Mutations in a nanobody designed against Veg protein

The target is the Veg protein from Bacillota.

Target sequence: MPDYNAIGEIKDSLEQCVGKKIKLKANGGRKKVIEKEGILENTYPSLFIIRVDESSFSQRFTFNYADVLTKTVELTLIDDKQWNLAAK

Starting nanobody sequence, numbered sequentially along the chain rather than by an antibody scheme: QVQLQESGGGLVQPGGSLRLSCAASGSVSNIVLTGWYRQAPGKQREQVATIISDGSLWYADSVKGRFTISRDNAKNTVYLQMNSLKPEDTAVYYCNAEYLIGIYLTDSSWGQGTQVTVSS

Computed backbone of the complex, before any changes:
């Protein structure tokens, strides 16, 4: 079980990224994987919200900070070259 | 599917107090957060206070120390106690709930709004 310092560090890091573009990859259950690009819309004391804008509608996904620590959800900041091709 | 009904708005003098109520019905067990937003004429809607299902709270800096959000789970009602009201608190106040419709996926519900006017 990760300690509360690690959760706090994840929370602090995400608070600095509100409004930024993020790629999320999450286990949706039953071998389903959720892969989306969106905006970190809000951080709250115990959870955060990512908004995914589709062409005609928006979706919101909620996660706990522990979900990041356990890699239940994986987040990558899309600032430039999130596809920067691990080939460097 | 969550329905929200606000009440408690009105006209009050500066320095006065009001308590807003937001009664929730429908799939209330799926609510992950409930909060209050406000919109003054000619301004964008802004978040005021939010309560998370685990009881943790969030407040905008402009209302800290003056407003208190609370929840009565038996009544499925969230309250906003507004003290030391200022003319700049004048706005339509909207209740909002975010609730689960999938494993992480949520949807939003909004109330119709209640007017708060702070004027001498």
């Amino acid at each position: 079980m990760p300690d509360y310092n690690a959760i706090g560090e994840i929370k602090d890091s995400l608070e600095q990224c509100v409004g930024k573009k993020i790629k999320l990859k999450a286990n949706g259950g039953r071998k389903k994987v959720i892969e989306k690009e969106g905006i970190l819309e809000n951080t709250y004391p115990s959870l955060f919200i990512i908004r995914v804008d589709e062409s005609s509608f928006s979706q919101r996904f909620t996660f706990n900070y522990a979900d990041v620590l356990t890699k239940t959800v994986e987040l990558t900041l899309i600032d430039d070259k999130q596809w920067n091709l691990a080939a460097k | 599917q969550v329905q929200l009904q606000e009440s408690g708005g009105g006209l009050v003098q500066p320095g006065g107090s009001l308590r807003l109520s937001c009664a929730a019905s429908g799939s209330v067990s799926n609510i992950v957060l409930t909060g209050w937003y406000r919109q003054a004429p000619g301004k964008q809607r802004e978040q005021v206070a939010t309560i998370i299902s685990d009881g943790s709270l969030w407040y905008a800096d402009s209302v800290k120390g003056r407003f208190t959000i609370s929840r009565d789970n038996a009544k499925n009602t969230v309250y906003l106690q507004m003290n030391s009201l200022k003319p700049e608190d004048t706005a339509v106040y909207y209740c909002n709930a975010e609730y689960l419709i999938g494993i992480y996926l949520t949807d939003s519900s909004w109330g119709q709004g209640t007017q708060v006017t702070v004027s001498s």

All structures and effects on binding described here are computed predictions, not measurements.

Variant 1. Binder Tyr104, in CDR3, is mutated to Leu. The tyrosine packs against target Phe61 and Phe63, and its backbone hydrogen bonds to that of target Thr62. Introducing Leu gives a large decline in predicted binding. The nanobody can no longer be placed reliably on the target, which suggests that a branched aliphatic side chain substitutes poorly for a flat ring beside these phenylalanines.

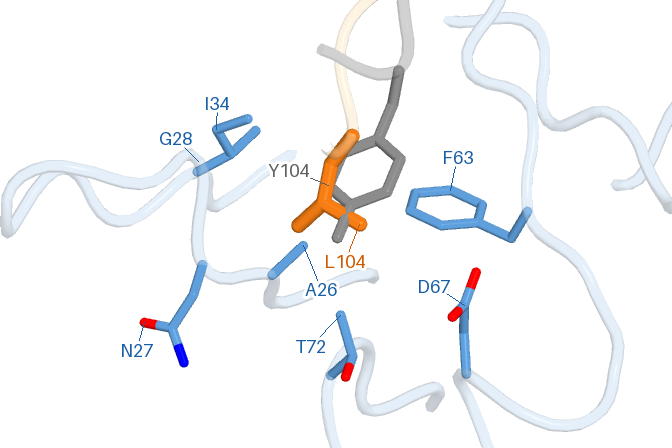
Tyr104 to Leu, with the old side chain in gray, the new one in orange and target residues, including Asn27, Ile34 and Phe63, in blue. Dashes in these pictures mark polar contacts in a single prediction; only those that persist from model to model count as bonds in the text.

Variant 2. Binder Asp54, in CDR2, hydrogen bonds to Ser46 in a target loop and is changed to Pro. Under this mutation, predicted binding is worse. Proline makes no lasting contact with the target. Its side chain cannot form the hydrogen bond, and its rigid backbone may also distort CDR2.

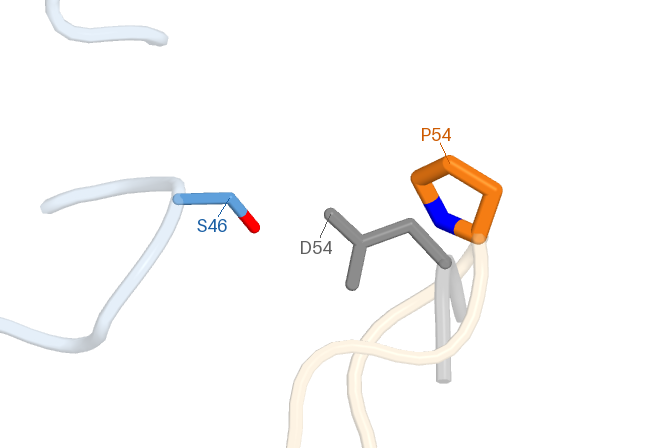
Asp54 to Pro, with target Ser46.

Variant 3. Binder Tyr104 to Ser alters the residue that lies against target Phe61 and Phe63. With this mutation, the nanobody is predicted to bind far more loosely. Serine keeps the backbone hydrogen bond to target Thr62 and still touches Phe63, but loses Phe61. Backbone pairing apparently cannot make up for the missing bulk of the ring.

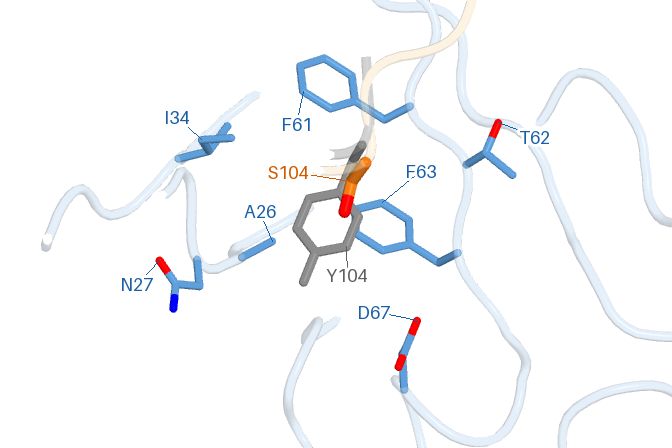
Tyr104 to Ser, with target Phe61, Thr62 and Phe63.

Variant 4. Binder Glu98 to Phe and Ile103 to Leu are made together in CDR3. Glu98 only grazes target Arg60, while Ile103 rests on target Gly28. The modelled affinity falls sharply. Phe98 packs against Arg60, and Leu103 only brushes Arg60 and Phe61. CDR3 appears to slip along the target strand: binder Tyr104 leaves Thr62 and Phe63 for Gln59, and binder Leu105 now pairs with the Arg60 backbone. This shift may explain the loss, but neither mutation can be singled out.

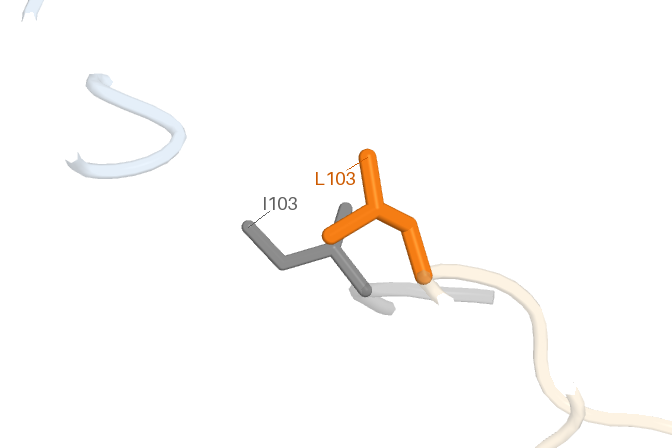
Ile103 to Leu, with the old binder laid onto the new pose and no target residue close enough to be drawn.

Variant 5. Binder Tyr104 to His is combined with Thr106 to Tyr. Tyr104 contacts target Phe61, Thr62 and Phe63, while Thr106 hydrogen bonds to the backbone of target Arg60 and packs against Thr62. Introducing the pair gives a steep decline in predicted binding. No dependable binding arrangement emerges. Both residues pair with the same target strand, so either change could be responsible.

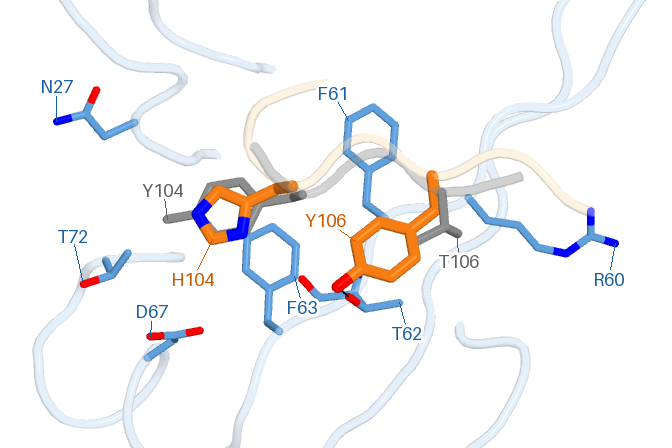
Tyr104 to His and Thr106 to Tyr, with target Arg60, Phe61, Thr62 and Phe63.

Variant 6. Binder Thr106, which lies along target Arg60 and Thr62, is changed to His on its own. Under this mutation, predicted binding is much worse. The position of the nanobody is again uncertain. A ring probably fits badly here, and it lacks the beta branch that suits threonine to an extended strand.

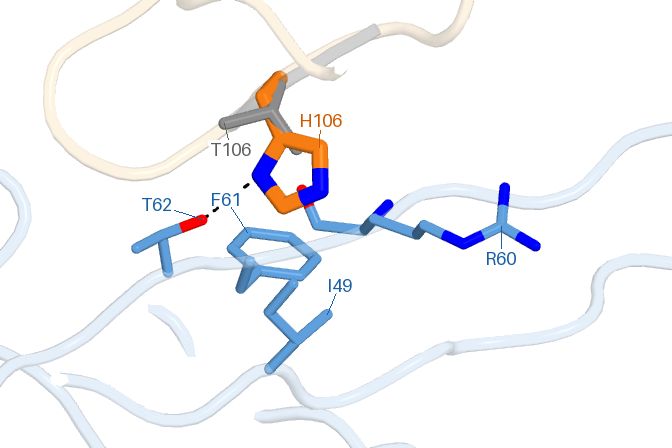
Thr106 to His, with target Ile49, Arg60, Phe61 and Thr62.

Variant 7. Binder Leu105, which packs against target Gln59 and Phe61, is changed to Gln. The nanobody is predicted to bind more tightly, and this variant replaces the starting sequence as the best design so far. Gln105 keeps the Phe61 contact but not the one with Gln59. Elsewhere, binder Tyr37 gains a hydrogen bond to target Tyr44, and binder Ser108 meets target Arg60. A flexible polar side chain may suit this site and let the interface settle, although its own contacts do not explain the gain.

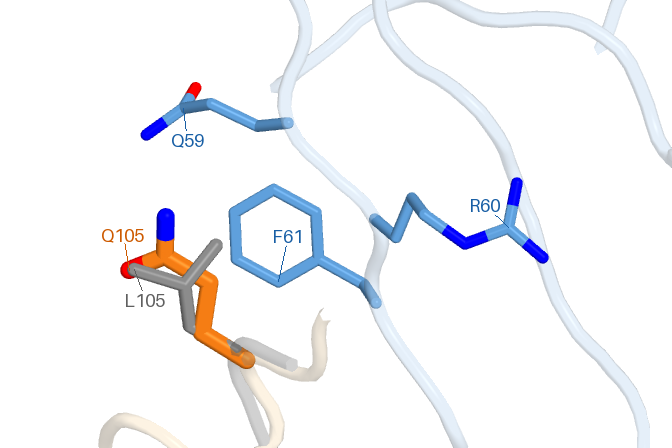
Leu105 to Gln, with target Gln59, Arg60 and Phe61.

Variant 8. Binder Glu98 is mutated to Ile. In the best design so far, the glutamate packs against target Ile49 and forms a salt bridge with target Arg60. The modelled affinity drops steeply. Ile98 still touches Ile49 but offers Arg60 nothing in place of the salt bridge, which is a likely cause. Binder Ile52 and Ser56 also lose contacts with target Tyr44 and Ser46, respectively.

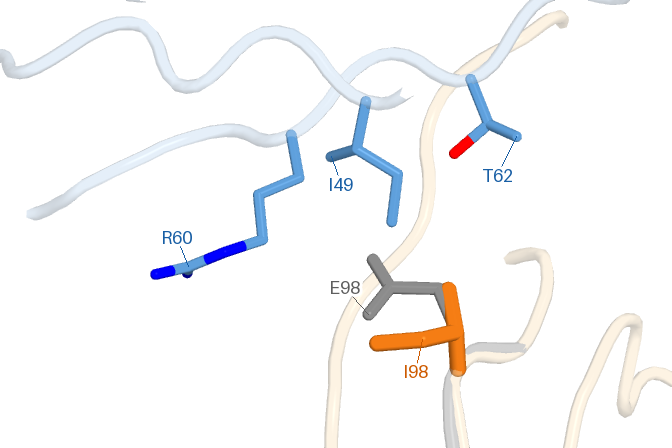
Glu98 to Ile, with target Ile49, Arg60 and Thr62.

Variant 9. Binder Tyr104, now packed against target Phe63 and paired with the Thr62 backbone, is changed to Arg. Introducing Arg gives a decline in predicted binding. Arginine keeps both contacts and adds a salt bridge to target Asp67, but binder Ile103 loses target Gly28 and binder Thr106 loses a hydrogen bond to Thr62. The new charge pair does not seem to compensate for replacing the aromatic ring and unsettling its neighbours.

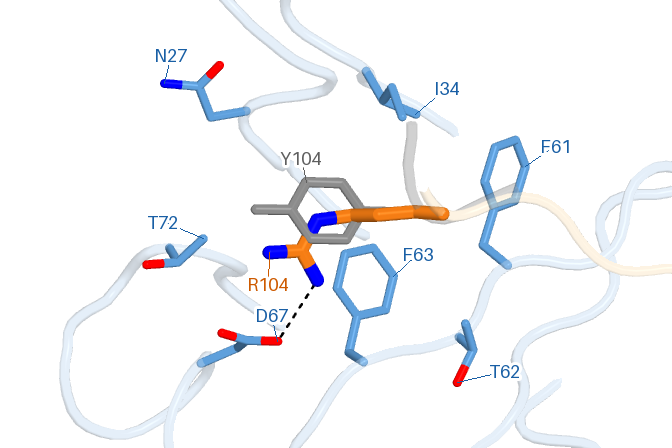
Tyr104 to Arg, with target Thr62, Phe63 and Asp67.

Variant 10. Binder Thr106 is mutated to Ile. The threonine pairs with the backbone of target Arg60, and both packs against and hydrogen bonds to target Thr62. Under this mutation, predicted binding is better, and Ile106 joins Gln105 in the best design so far. Isoleucine keeps the backbone pairing and packs against target Ile49, Arg60 and Thr62. Binder Tyr104 gains contacts with target Asn27 and Phe61, while binder Ser108 leaves Arg60. Isoleucine probably preserves the beta-branched shape while covering more nonpolar surface.

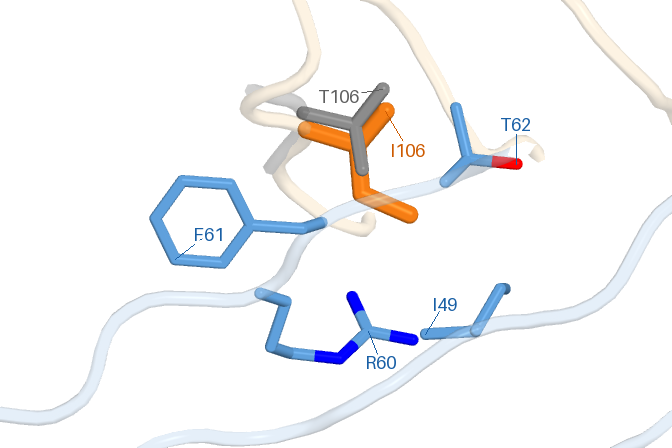
Thr106 to Ile, with target Ile49, Arg60, Phe61 and Thr62.

Variant 11. Binder Tyr104 is changed to His alone. The tyrosine now packs against target Ile34, Phe61 and Phe63 and hydrogen bonds to the backbones of Asn27 and Thr62. This variant is predicted to bind about as tightly as the best design so far, and Tyr104 stays. Histidine keeps the Thr62 pairing and the Phe63 contact and adds a hydrogen bond to the Thr62 backbone, but loses the other contacts. A smaller aromatic ring seems sufficient, at least alongside Gln105 and Ile106.

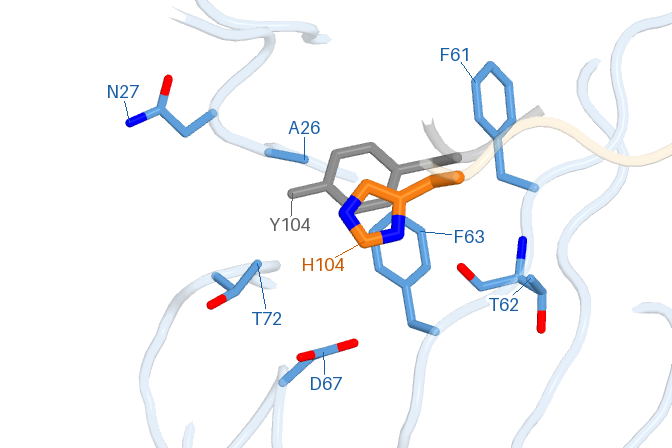
Tyr104 to His, with target Asn27, Phe61, Thr62 and Phe63.

Variant 12. Binder Thr50, in CDR2, packs against target Tyr44 and is changed to Glu. The modelled affinity holds roughly steady, and the mutation is not carried forward. Glu50 also packs against Tyr44, probably through the nonpolar part of its side chain, and its charge finds no partner on the target.

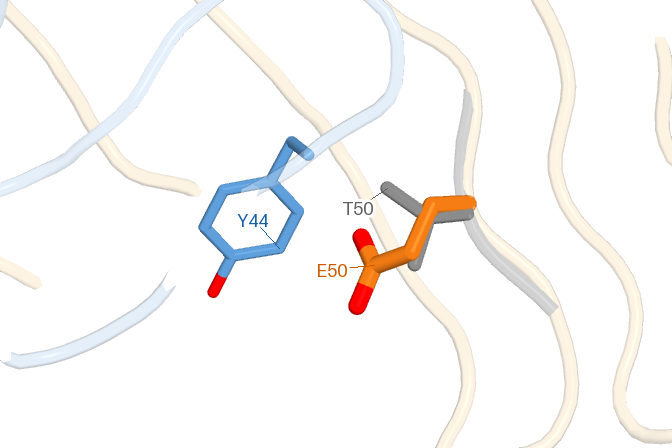
Thr50 to Glu, with target Tyr44.

Variant 13. Binder Ser56, in CDR2, is mutated to Phe. The serine lies only lightly against target Pro45 and Ser46. Introducing Phe gives no real shift in predicted binding, so Ser56 remains. The ring packs against both target residues, which suggests that there is room for bulk here but little reward for it.

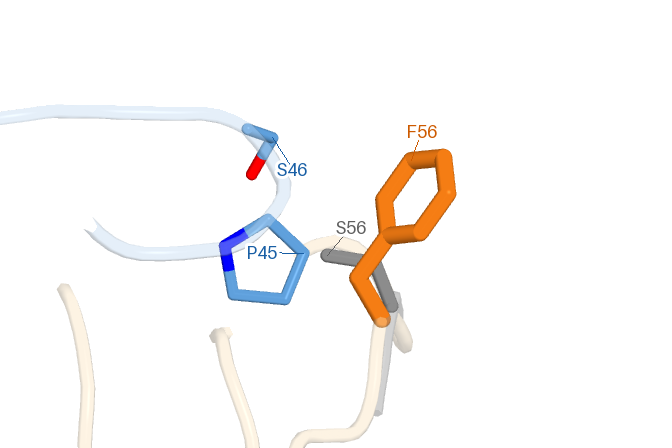
Ser56 to Phe, with target Pro45 and Ser46.

Variant 14. Binder Leu100 to Gln and Tyr104 to Ala are made together in CDR3. Leu100 just reaches target Thr62, whereas Tyr104 contacts target Asn27, Ile34, Phe61, Thr62 and Phe63. Under these mutations, predicted binding is far worse. Gln100 makes no consistent contact, and Ala104 retains only the Thr62 pairing and a contact with Phe63. Loss of the ring would fit the result with Ser104, but a contribution from Gln100 cannot be excluded.

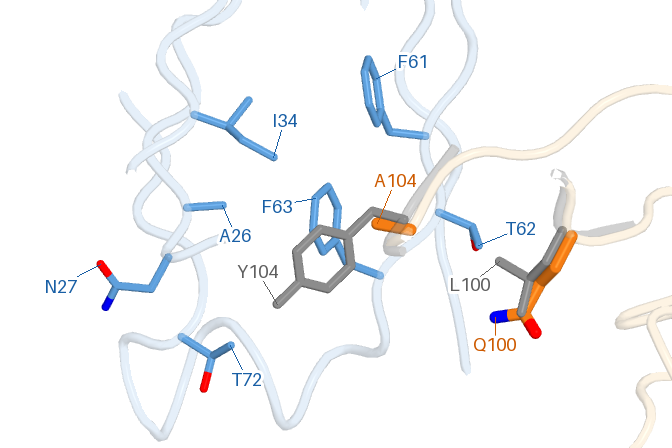
Tyr104 to Ala and Leu100 to Gln, with target Asn27, Ile34, Phe61, Thr62 and Phe63.

Variant 15. Binder Ile52, in CDR2, packs against target Tyr44 and Pro45 and is changed to Trp. The nanobody is predicted to bind much more loosely. Tryptophan keeps both contacts and also reaches target Leu47, but binder Thr50 loses its contact with Tyr44. The large ring may wedge CDR2 away from the target loop despite touching more of it.

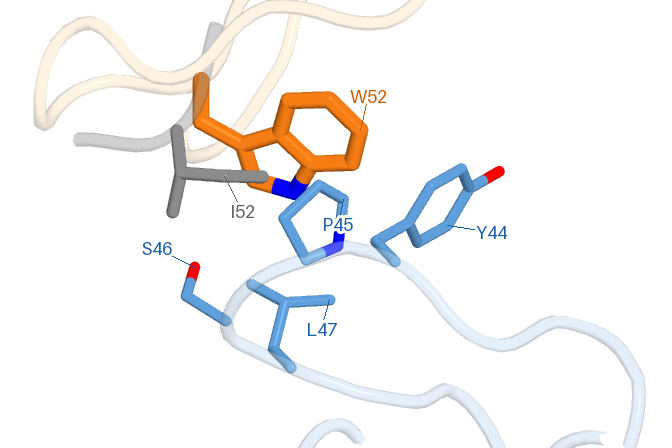
Ile52 to Trp, with target Tyr44, Pro45, Ser46 and Leu47.

Variant 16. Binder Glu98 to Phe is combined with Gln105 to Glu. Glu98 contacts target Ile49 and forms the salt bridge with Arg60, while Gln105 packs against target Phe61. The modelled affinity rises, and both mutations are kept. Phe98 packs against Ile49 and Arg60, so its ring may replace the salt bridge in a way that Ile98 could not. Glu105 hydrogen bonds to target Gln59 and packs against Gln59 and Phe61, while binder Tyr104 loses its contacts with Asn27 and Phe61. The gain cannot be assigned to either mutation alone.

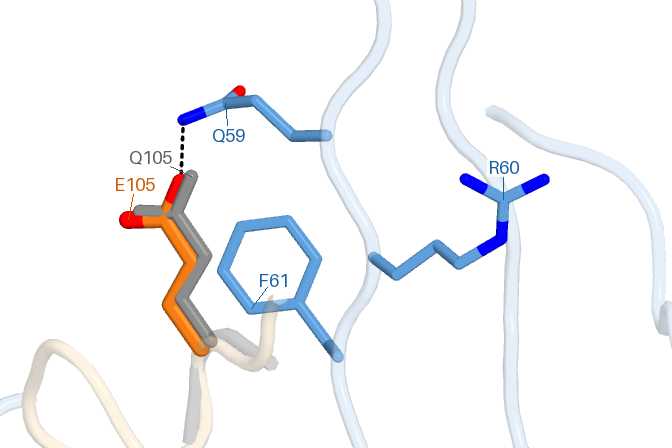
Gln105 to Glu, with target Gln59, Arg60 and Phe61.

Variant 16 is the best design overall, with a confidently modelled interface and far better predicted binding than the starting nanobody. Its net mutations are Glu98 to Phe, Leu105 to Glu and Thr106 to Ile.

Final nanobody sequence: QVQLQESGGGLVQPGGSLRLSCAASGSVSNIVLTGWYRQAPGKQREQVATIISDGSLWYADSVKGRFTISRDNAKNTVYLQMNSLKPEDTAVYYCNAFYLIGIYEIDSSWGQGTQVTVSS

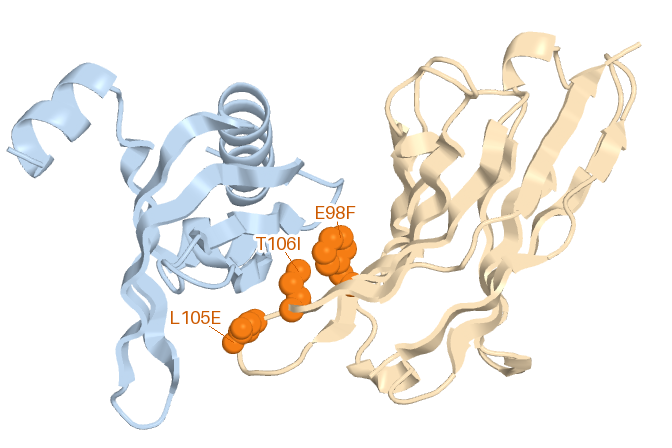
The final complex, with the target in pale blue, the binder in pale orange and the side chains that differ from the start as orange spheres.

The predictions favor a binder whose CDR3 pairs backbone to backbone with target Arg60 and Thr62. Along this strand, they favor an aromatic ring at binder position 104, Gln or possibly Glu at 105, and a nonpolar, beta-branched Ile at 106. Position 98 appears to need a side chain that engages target Arg60: Glu, or Phe, which is favored here only in the variant that also has Glu105. At the target loop from Tyr44 to Ser46, the predictions favor keeping a medium-sized nonpolar residue at binder position 52 and the hydrogen-bonding Asp at 54, while positions 50 and 56 each tolerate the one change tested. They disfavor Leu, Ser or Arg at 104, a ring at 106, Ile at 98, Trp at 52, Pro at 54 and changes that shift CDR3 along the target strand.